Biochemist: How does a binder grip a site that mixes greasy side chains with the polar backbone of a strand? The site belongs to a polysaccharide deacetylase from a Cloacimonadota bacterium, and the binder is a nanobody.

The target: MFDFTLKIYGELLTNLRKAGYKFQRIEDYIQAPLDKVVLLRHDVDLRSYSALRLARFEARLGIKSTYYFRVVKQSFNPRIIRDIVKLGHEVGYHYEDLATHD

The starting nanobody: QVQLVESGGGLVQPGGSLRLSCAASGINIRFYAVGWYRQAPGKQRELVARSYPDGGTEYADSVKGRFTISRDNDKSTVYLQMNSLKPEDTAVYYCNIHLHHGGIYIDLISWGQGTQVTVSS

The two are predicted to dock like this:
């Protein structure tokens, strides 16, 4: 089974950089795409603090990515979202068209 | 190093068939989604088909029933069988790697590669 730890994630990102890939936030790619790019997108459902930890990890590597937050009580934390934006990441919101909370 | 090489393009008549190959090196495609995109002159790049590690697939509406994506994990290769080809399928075809795990999506995009498909009588 593939196990996605921060160590394995960091090794993947570092190896991609060594292979000549650049990292772009999605909006930056839409406006001005580079030739060899990794786009990172994070769907944040429940664990907003885990998203901040990941955002800090990426920022320490000099990487800016994109975080989409689900608009529900569990994942919507304005302080965490602001901290992620301060690190240089793009933030967006994932709205539930057919949410099935019962 | 991670590298994807597209091949199998060519000139065919309308109604013809082609089989595209995406050969991967430096990565084990068993764990990754691999997708085919195409770009016609003056148009934006669009998703054509995607193969997922669990055996799932998805197709653009314009190619459903005509194109089939498949994979051979032992050869690290993903195929696109294109049948009943039409002039509007004319484009450069690209493959990419997509990883989705634990809410993280990773897309590897490399411009300048591809295989040309031309459908003309």
């Amino acid at each position: 089974m593939f196990d996605f730890t921060l160590k394995i994630y960091g090794e993947l990102l570092t190896n991609l950089r060594k292979a000549g890939y650049k990292f772009q936030r999605i909006e930056d790619y839409i406006q001005a795409p580079l030739d060899k790019v990794v786009l990172l997108r994070h769907d944040v459902d429940l664990r907003s603090y885990s998203a901040l930890r990941l955002a800090r990890f990426e920022a320490r590597l000099g990487i800016k990515s994109t975080y989409y937050f689900r608009v529900v009580k569990q994942s919507f934390n304005p302080r965490i979202i602001r901290d992620i934006v301060k690190l240089g990441h793009e933030v967006g919101y994932h709205y539930e068209d057919l949410a099935t909370h019962d | 190093q991670v590298q994807l090489v597209e091949s199998g393009g060519g000139l065919v008549q309308p109604g013809g068939s082609l089989r595209l190959s995406c050969a991967a090196s430096g990565i084990n495609i068993r764990f990754y989604a691999v997708g085919w995109y195409r770009q016609a002159p003056g148009k934006q790049r669009e998703l054509v088909a995607r193969s997922y590690p669990d055996g799932g697939t998805e197709y653009a509406d314009s190619v459903k029933g005509r194109f089939t994506i498949s994979r051979d994990n032992d050869k690290s290769t993903v195929y696109l069988q294109m049948n009943s080809l039409k002039p509007e399928d004319t484009a450069v075809y690209y493959c990419n790697i997509h990883l989705h795990h634990g809410g993280i999506y990773i897309d590897l995009i490399s411009w300048g590669q591809g295989t040309q498909v031309t459908v003309s009588s």

Structural biologist: It has to bury the grease while satisfying the backbone's hydrogen bonds. Here the binder's CDR3 pairs with the target strand from Val37 to Asp43, with side chains reaching toward nearby helices and loops. Every structure and binding outcome we discuss is computed, not measured. Numbering runs sequentially along each chain, without an antibody scheme.

Biochemist: Each trial makes a swap in the parent, the best binder so far. What does p.Phe31Ile do in CDR1?

Structural biologist: Predicted affinity rises, and the swap is kept. Isoleucine lies against target Phe2, as phenylalanine did, so that contact needs no aromatic partner. Binder Trp111 stops packing on target Asp35, and the contacts leave the gain unexplained.

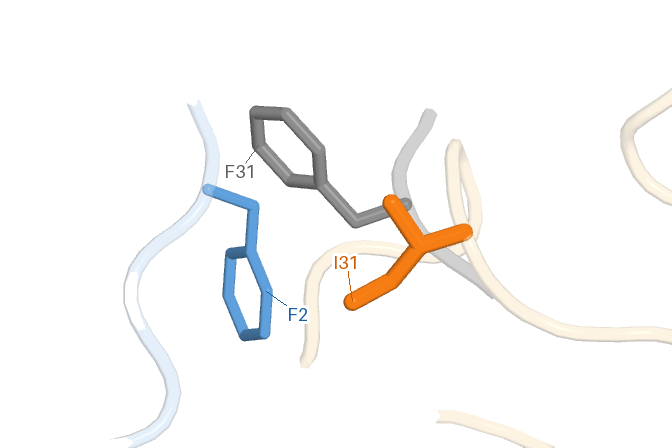
The p.Phe31Ile swap beside target Phe2, with the old side chain gray, the new one orange and target residues blue. The close-ups each come from a single predicted structure, whose polar contacts are dashed; the discussion ignores those that don't recur across predictions.

Biochemist: And p.Leu108Val, in CDR3?

Structural biologist: Predicted binding is greatly improved, making this the new parent. Valine keeps leucine's contacts with target Leu16 and Tyr21, while binder Ile109 now packs against target Val37. Valine branches at its beta carbon, which favors an extended backbone and may steady the strand pairing.

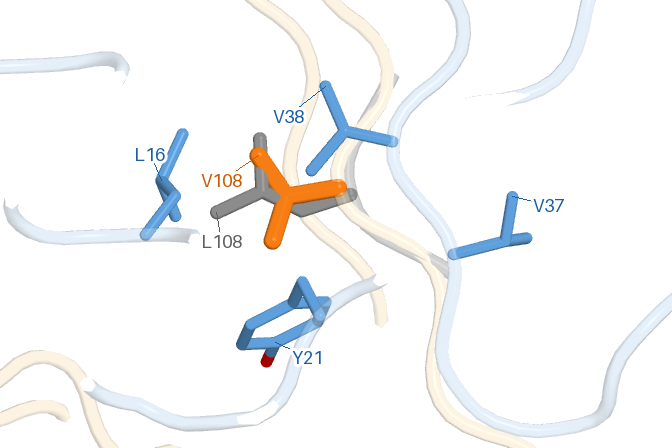
The p.Leu108Val swap with target Leu16, Tyr21, Val37 and Val38.

Biochemist: What about p.Ser110Thr, further along CDR3?

Structural biologist: It ranks far worse in the predictions and is dropped. Serine only grazes target Tyr21, Asp35 and Lys36. With threonine, the model finds no reliable placement for the binder, so crowding by the added methyl is only a guess.

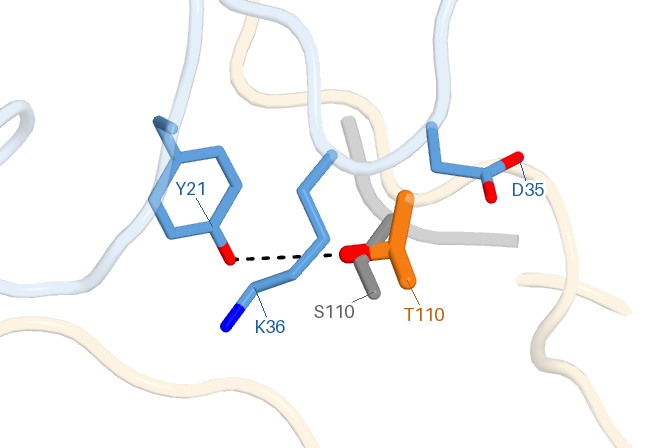
The p.Ser110Thr site with target Tyr21, Asp35 and Lys36.

Biochemist: How does p.Ile109Val fare next door?

Structural biologist: Predicted affinity falls sharply, so the parent stands. Valine preserves the backbone hydrogen bond and packing with target Val37 but loses isoleucine's contact with target Leu39. The shorter side chain probably leaves that hydrophobic surface uncovered.

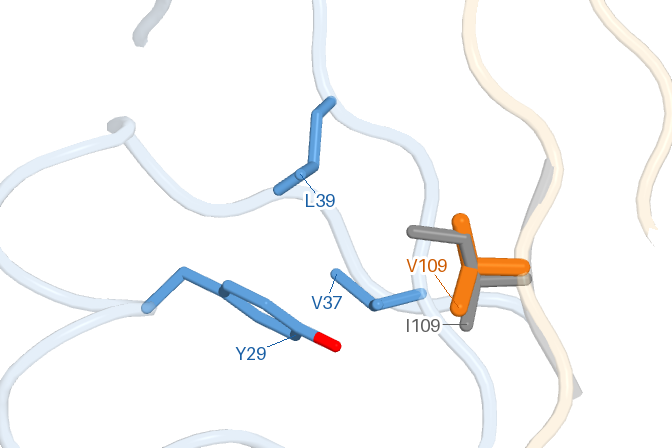
The p.Ile109Val swap with target Tyr29, Val37 and Leu39.

Biochemist: Suppose we return to binder position 108 with p.Val108Ile.

Structural biologist: Predicted binding is essentially unchanged, and valine stays. Both residues rest on target Leu16 and Tyr21. Isoleucine is as large as leucine yet performs like valine, which suggests that branching matters more here than size.

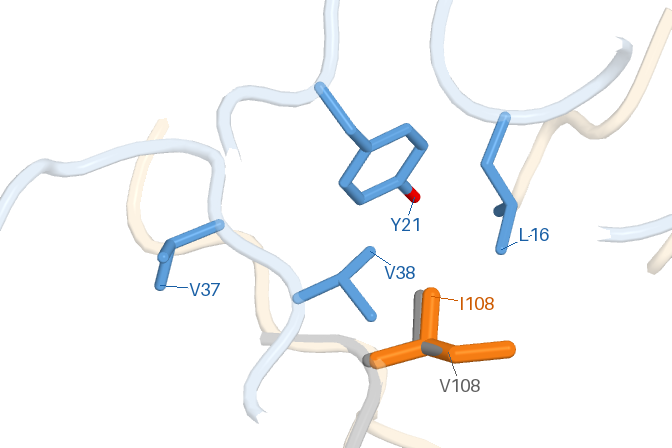
The p.Val108Ile swap with target Leu16, Tyr21, Val37 and Val38.

Biochemist: What happens with p.Gly103Leu in CDR3?

Structural biologist: It scores below the parent in the model, so glycine remains. Leucine keeps the backbone bond to target Asp43, adds a hydrogen bond from its backbone to target His42, and packs on target His42 and Leu54. Those additions don't explain a loss; perhaps the loop needs glycine's conformational freedom.

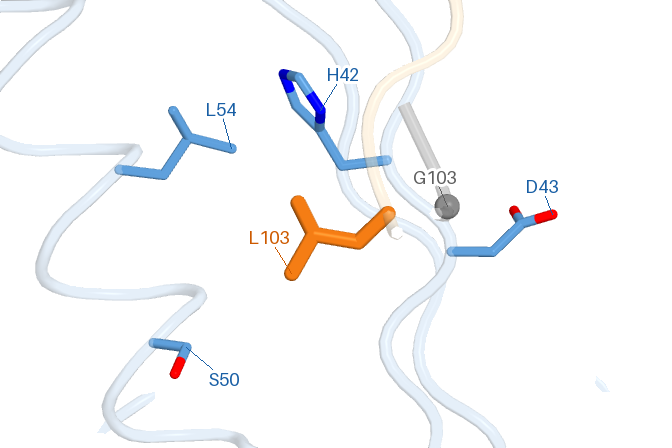
The p.Gly103Leu swap with target His42, Asp43, Ser50 and Leu54.

Biochemist: And p.Tyr105His, in the same loop?

Structural biologist: The prediction is about level, and tyrosine stays. Tyrosine bonds backbone to backbone with target Arg41 and packs against target Arg41 and Asp43. Histidine retains the Arg41 contacts, gives up packing on Asp43, and adds hydrogen bonds to both. Either polar ring seems to suit this charged pair.

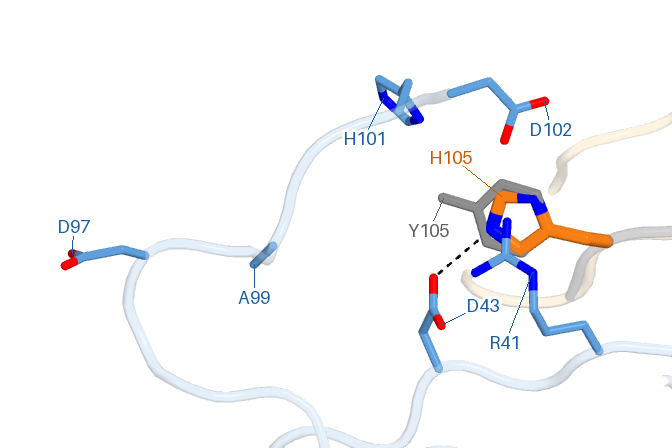
The p.Tyr105His swap with target residues including Arg41 and Asp43.

Biochemist: Over in CDR2, what does p.Pro53Asn do?

Structural biologist: Predicted affinity holds about steady, and the swap is not kept. Neither proline nor asparagine makes lasting contact with the target, which probably explains the indifference.

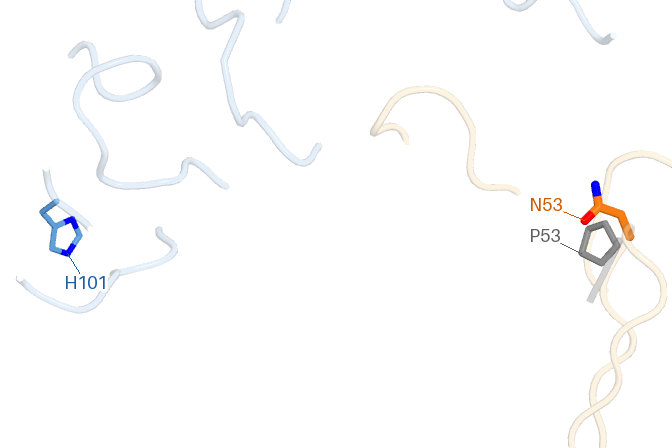
The p.Pro53Asn swap, shown with target His101.

Biochemist: Back in CDR3, how about p.Ile109Phe?

Structural biologist: This design is more likely to bind, by the model, and becomes the parent. Phenylalanine keeps isoleucine's backbone bond to target Val37 and its packing on target Val37 and Leu39. Elsewhere, binder Tyr32 meets target Leu12, and binder Val108 meets target Val38. With valine worst and phenylalanine best, fuller coverage of this hydrophobic patch appears to help.

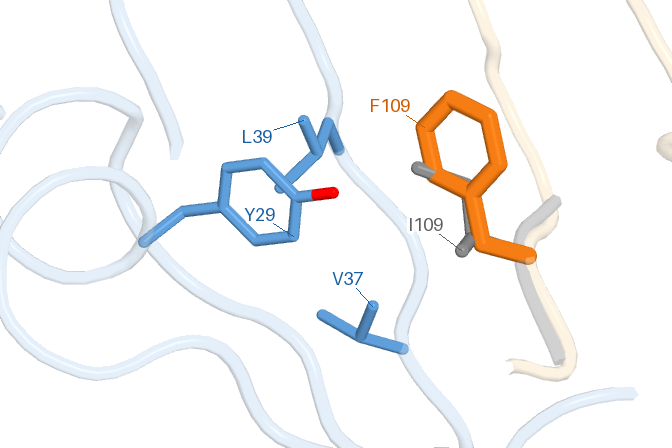
The p.Ile109Phe swap with target Tyr29, Val37 and Leu39.

Biochemist: What comes of p.Leu99Arg, near the start of CDR3?

Structural biologist: Predicted binding barely moves, so leucine stays. Arginine also packs on target Phe4, perhaps using the hydrocarbon part of its side chain. Binder Phe109 gains target Tyr29, while binder Tyr32 and Ile106 lose target Leu12 and Tyr9, respectively.

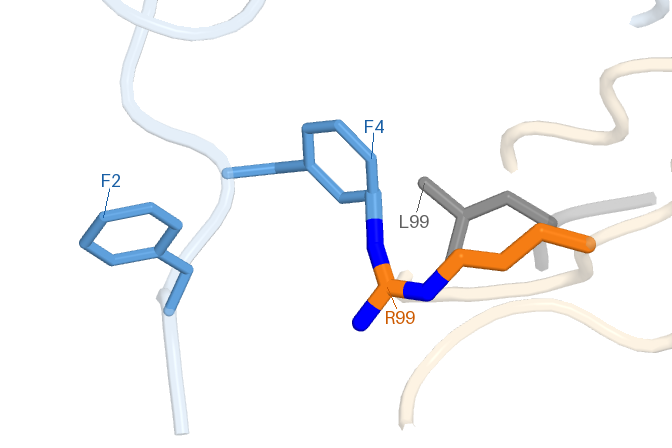
The p.Leu99Arg swap with target Phe2 and Phe4.

Biochemist: And p.Ile104Val, in the middle of that loop?

Structural biologist: It ranks about even with the parent, which is retained. Valine still touches target Tyr9 and His42 but no longer reaches target Leu54, so that contact looks dispensable. Trimming isoleucine was far more costly at binder position 109.

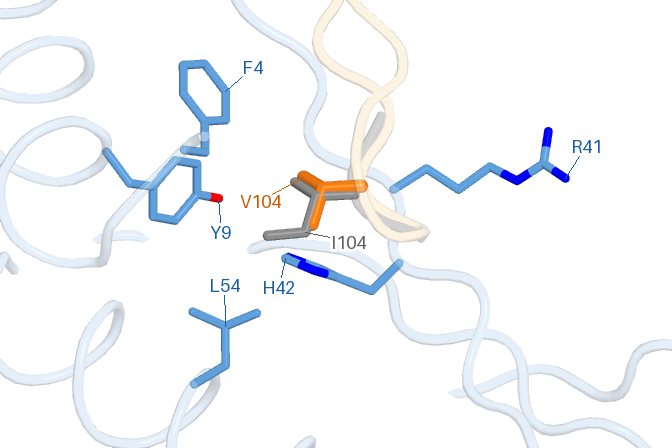
The p.Ile104Val swap with target Phe4, Tyr9, Arg41, His42 and Leu54.

Biochemist: How does p.Tyr105Gln compare?

Structural biologist: Predicted binding is greatly reduced, and the swap is discarded. Tyrosine's packing disappears, and the backbone bond moves from target Arg41 to Asp43. The binder shifts, with its Ile31 leaving target Phe2 and its Leu99 meeting target Tyr9, among other changes. Polarity without a ring seems insufficient to hold this position in place.

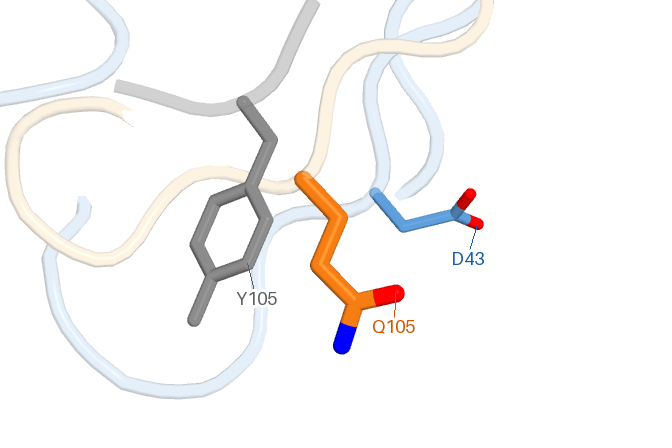
The p.Tyr105Gln swap with target Asp43, the old binder overlaid on the new pose.

Biochemist: What about p.Asp107Gln, also in CDR3?

Structural biologist: Here predicted affinity falls steeply, so aspartate stays. Aspartate pairs through its backbone with target Leu39. Glutamine pairs with target Arg41 instead, packs against it, and hydrogen-bonds to target Asp43. The binder moves, and its Gln1 and Val2 stop packing on target Ala19 and Tyr21. The strands appear to have slipped out of their original alignment.

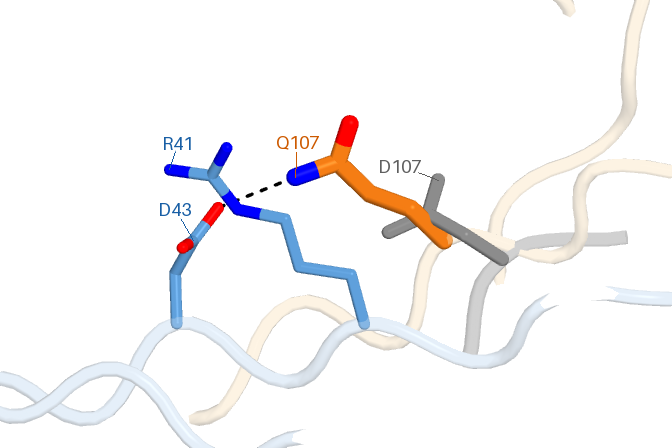
The p.Asp107Gln swap with target Arg41 and Asp43, the old binder overlaid on the new pose.

Biochemist: And p.Asp107Met at the same place?

Structural biologist: The model ranks it worse, and the parent stands. Methionine keeps the backbone bond to target Leu39 and adds packing there, while binder Phe109 gains target Tyr29. However, binder Gln1 and Tyr32 lose target Ala19 and Leu12. As with glutamine, a longer side chain may fit less well despite touching more.

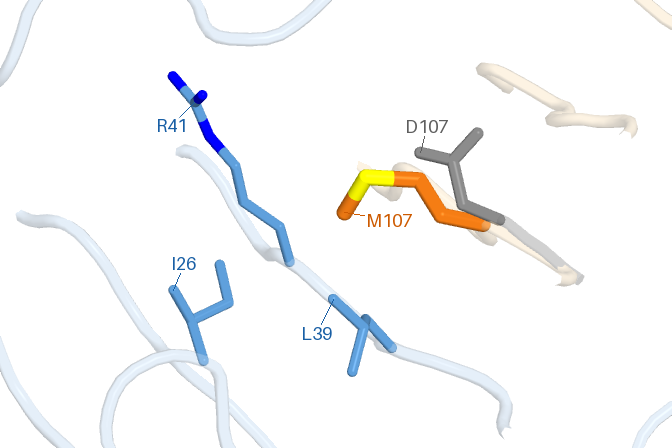
The p.Asp107Met swap with target Ile26, Leu39 and Arg41.

Biochemist: What does p.Tyr105Phe do?

Structural biologist: It scores far below the parent in the model and is set aside. Like glutamine, phenylalanine loses the packing on target Arg41 and Asp43, and its backbone bonds to Asp43 instead of Arg41. Binder Val2 and Tyr32 also lose target Tyr21 and Leu12. Since histidine is tolerated, I infer that this position needs both a ring and a polar group.

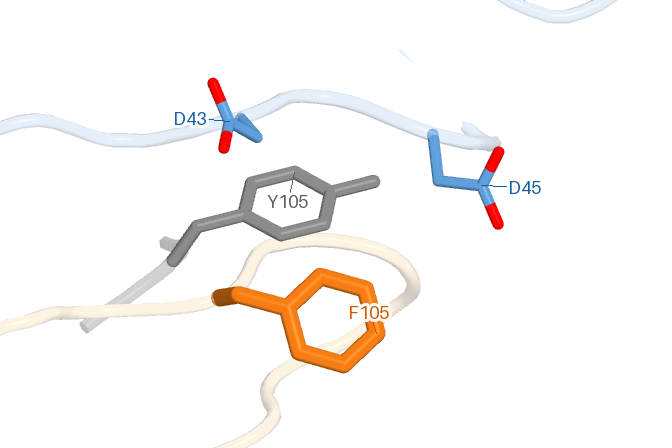
The p.Tyr105Phe swap with target Asp43 and Asp45.

Biochemist: And p.Asp107Glu?

Structural biologist: The design is much less likely to bind, by the model, so aspartate is retained. The backbone bond to target Leu39 survives and binder Phe109 gains target Tyr29, so the contacts don't account for the drop. Keeping the charge is not enough. Every replacement tried here is longer than aspartate, suggesting that compactness matters.

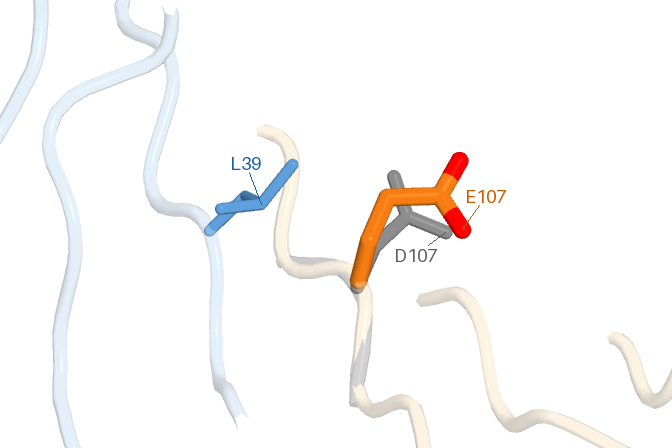
The p.Asp107Glu swap with target Leu39.

Biochemist: Which design comes out best overall?

Structural biologist: The one carrying p.Phe31Ile, p.Leu108Val and p.Ile109Phe. Its predicted binding is greatly improved over the start, and the interface is modelled with confidence.

Its sequence: QVQLVESGGGLVQPGGSLRLSCAASGINIRIYAVGWYRQAPGKQRELVARSYPDGGTEYADSVKGRFTISRDNDKSTVYLQMNSLKPEDTAVYYCNIHLHHGGIYIDVFSWGQGTQVTVSS

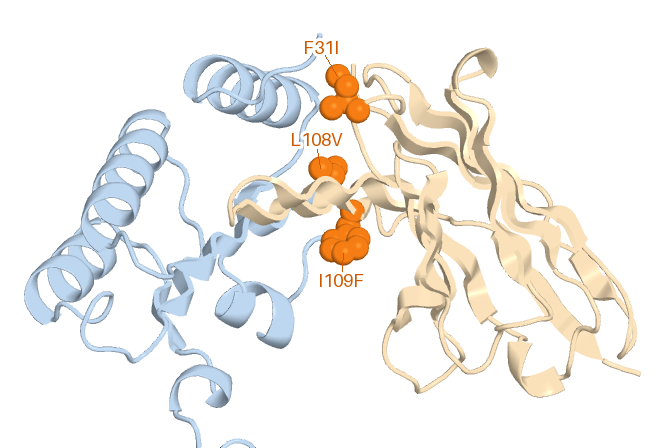
The final complex, with the target pale blue, the binder pale orange and side chains that differ from the start as orange spheres.

Biochemist: So what does this target want from a binder?

Structural biologist: The predictions favor an extended CDR3 whose positions 103, 105, 107 and 109 pair through the backbone with target Asp43, Arg41, Leu39 and Val37, respectively. Binder Trp111 continues that pairing at target Asp35.

For side chains, they favor beta-branched valine or isoleucine at binder 108 against target Leu16 and Tyr21, a large hydrophobe at 109 over target Val37 and Leu39, and a polar ring at 105 beside target Arg41 and Asp43. Binder 104, with isoleucine or valine, and binder Ile106 cover target Tyr9, while isoleucine at binder 31 suits target Phe2. Binder positions 53 and 99 tolerate the swaps tried.

The predictions argue against shrinking binder 109, taking away either the ring or the polarity at 105, and enlarging binder Gly103, Asp107 or Ser110, even when the swap looks conservative or adds contacts.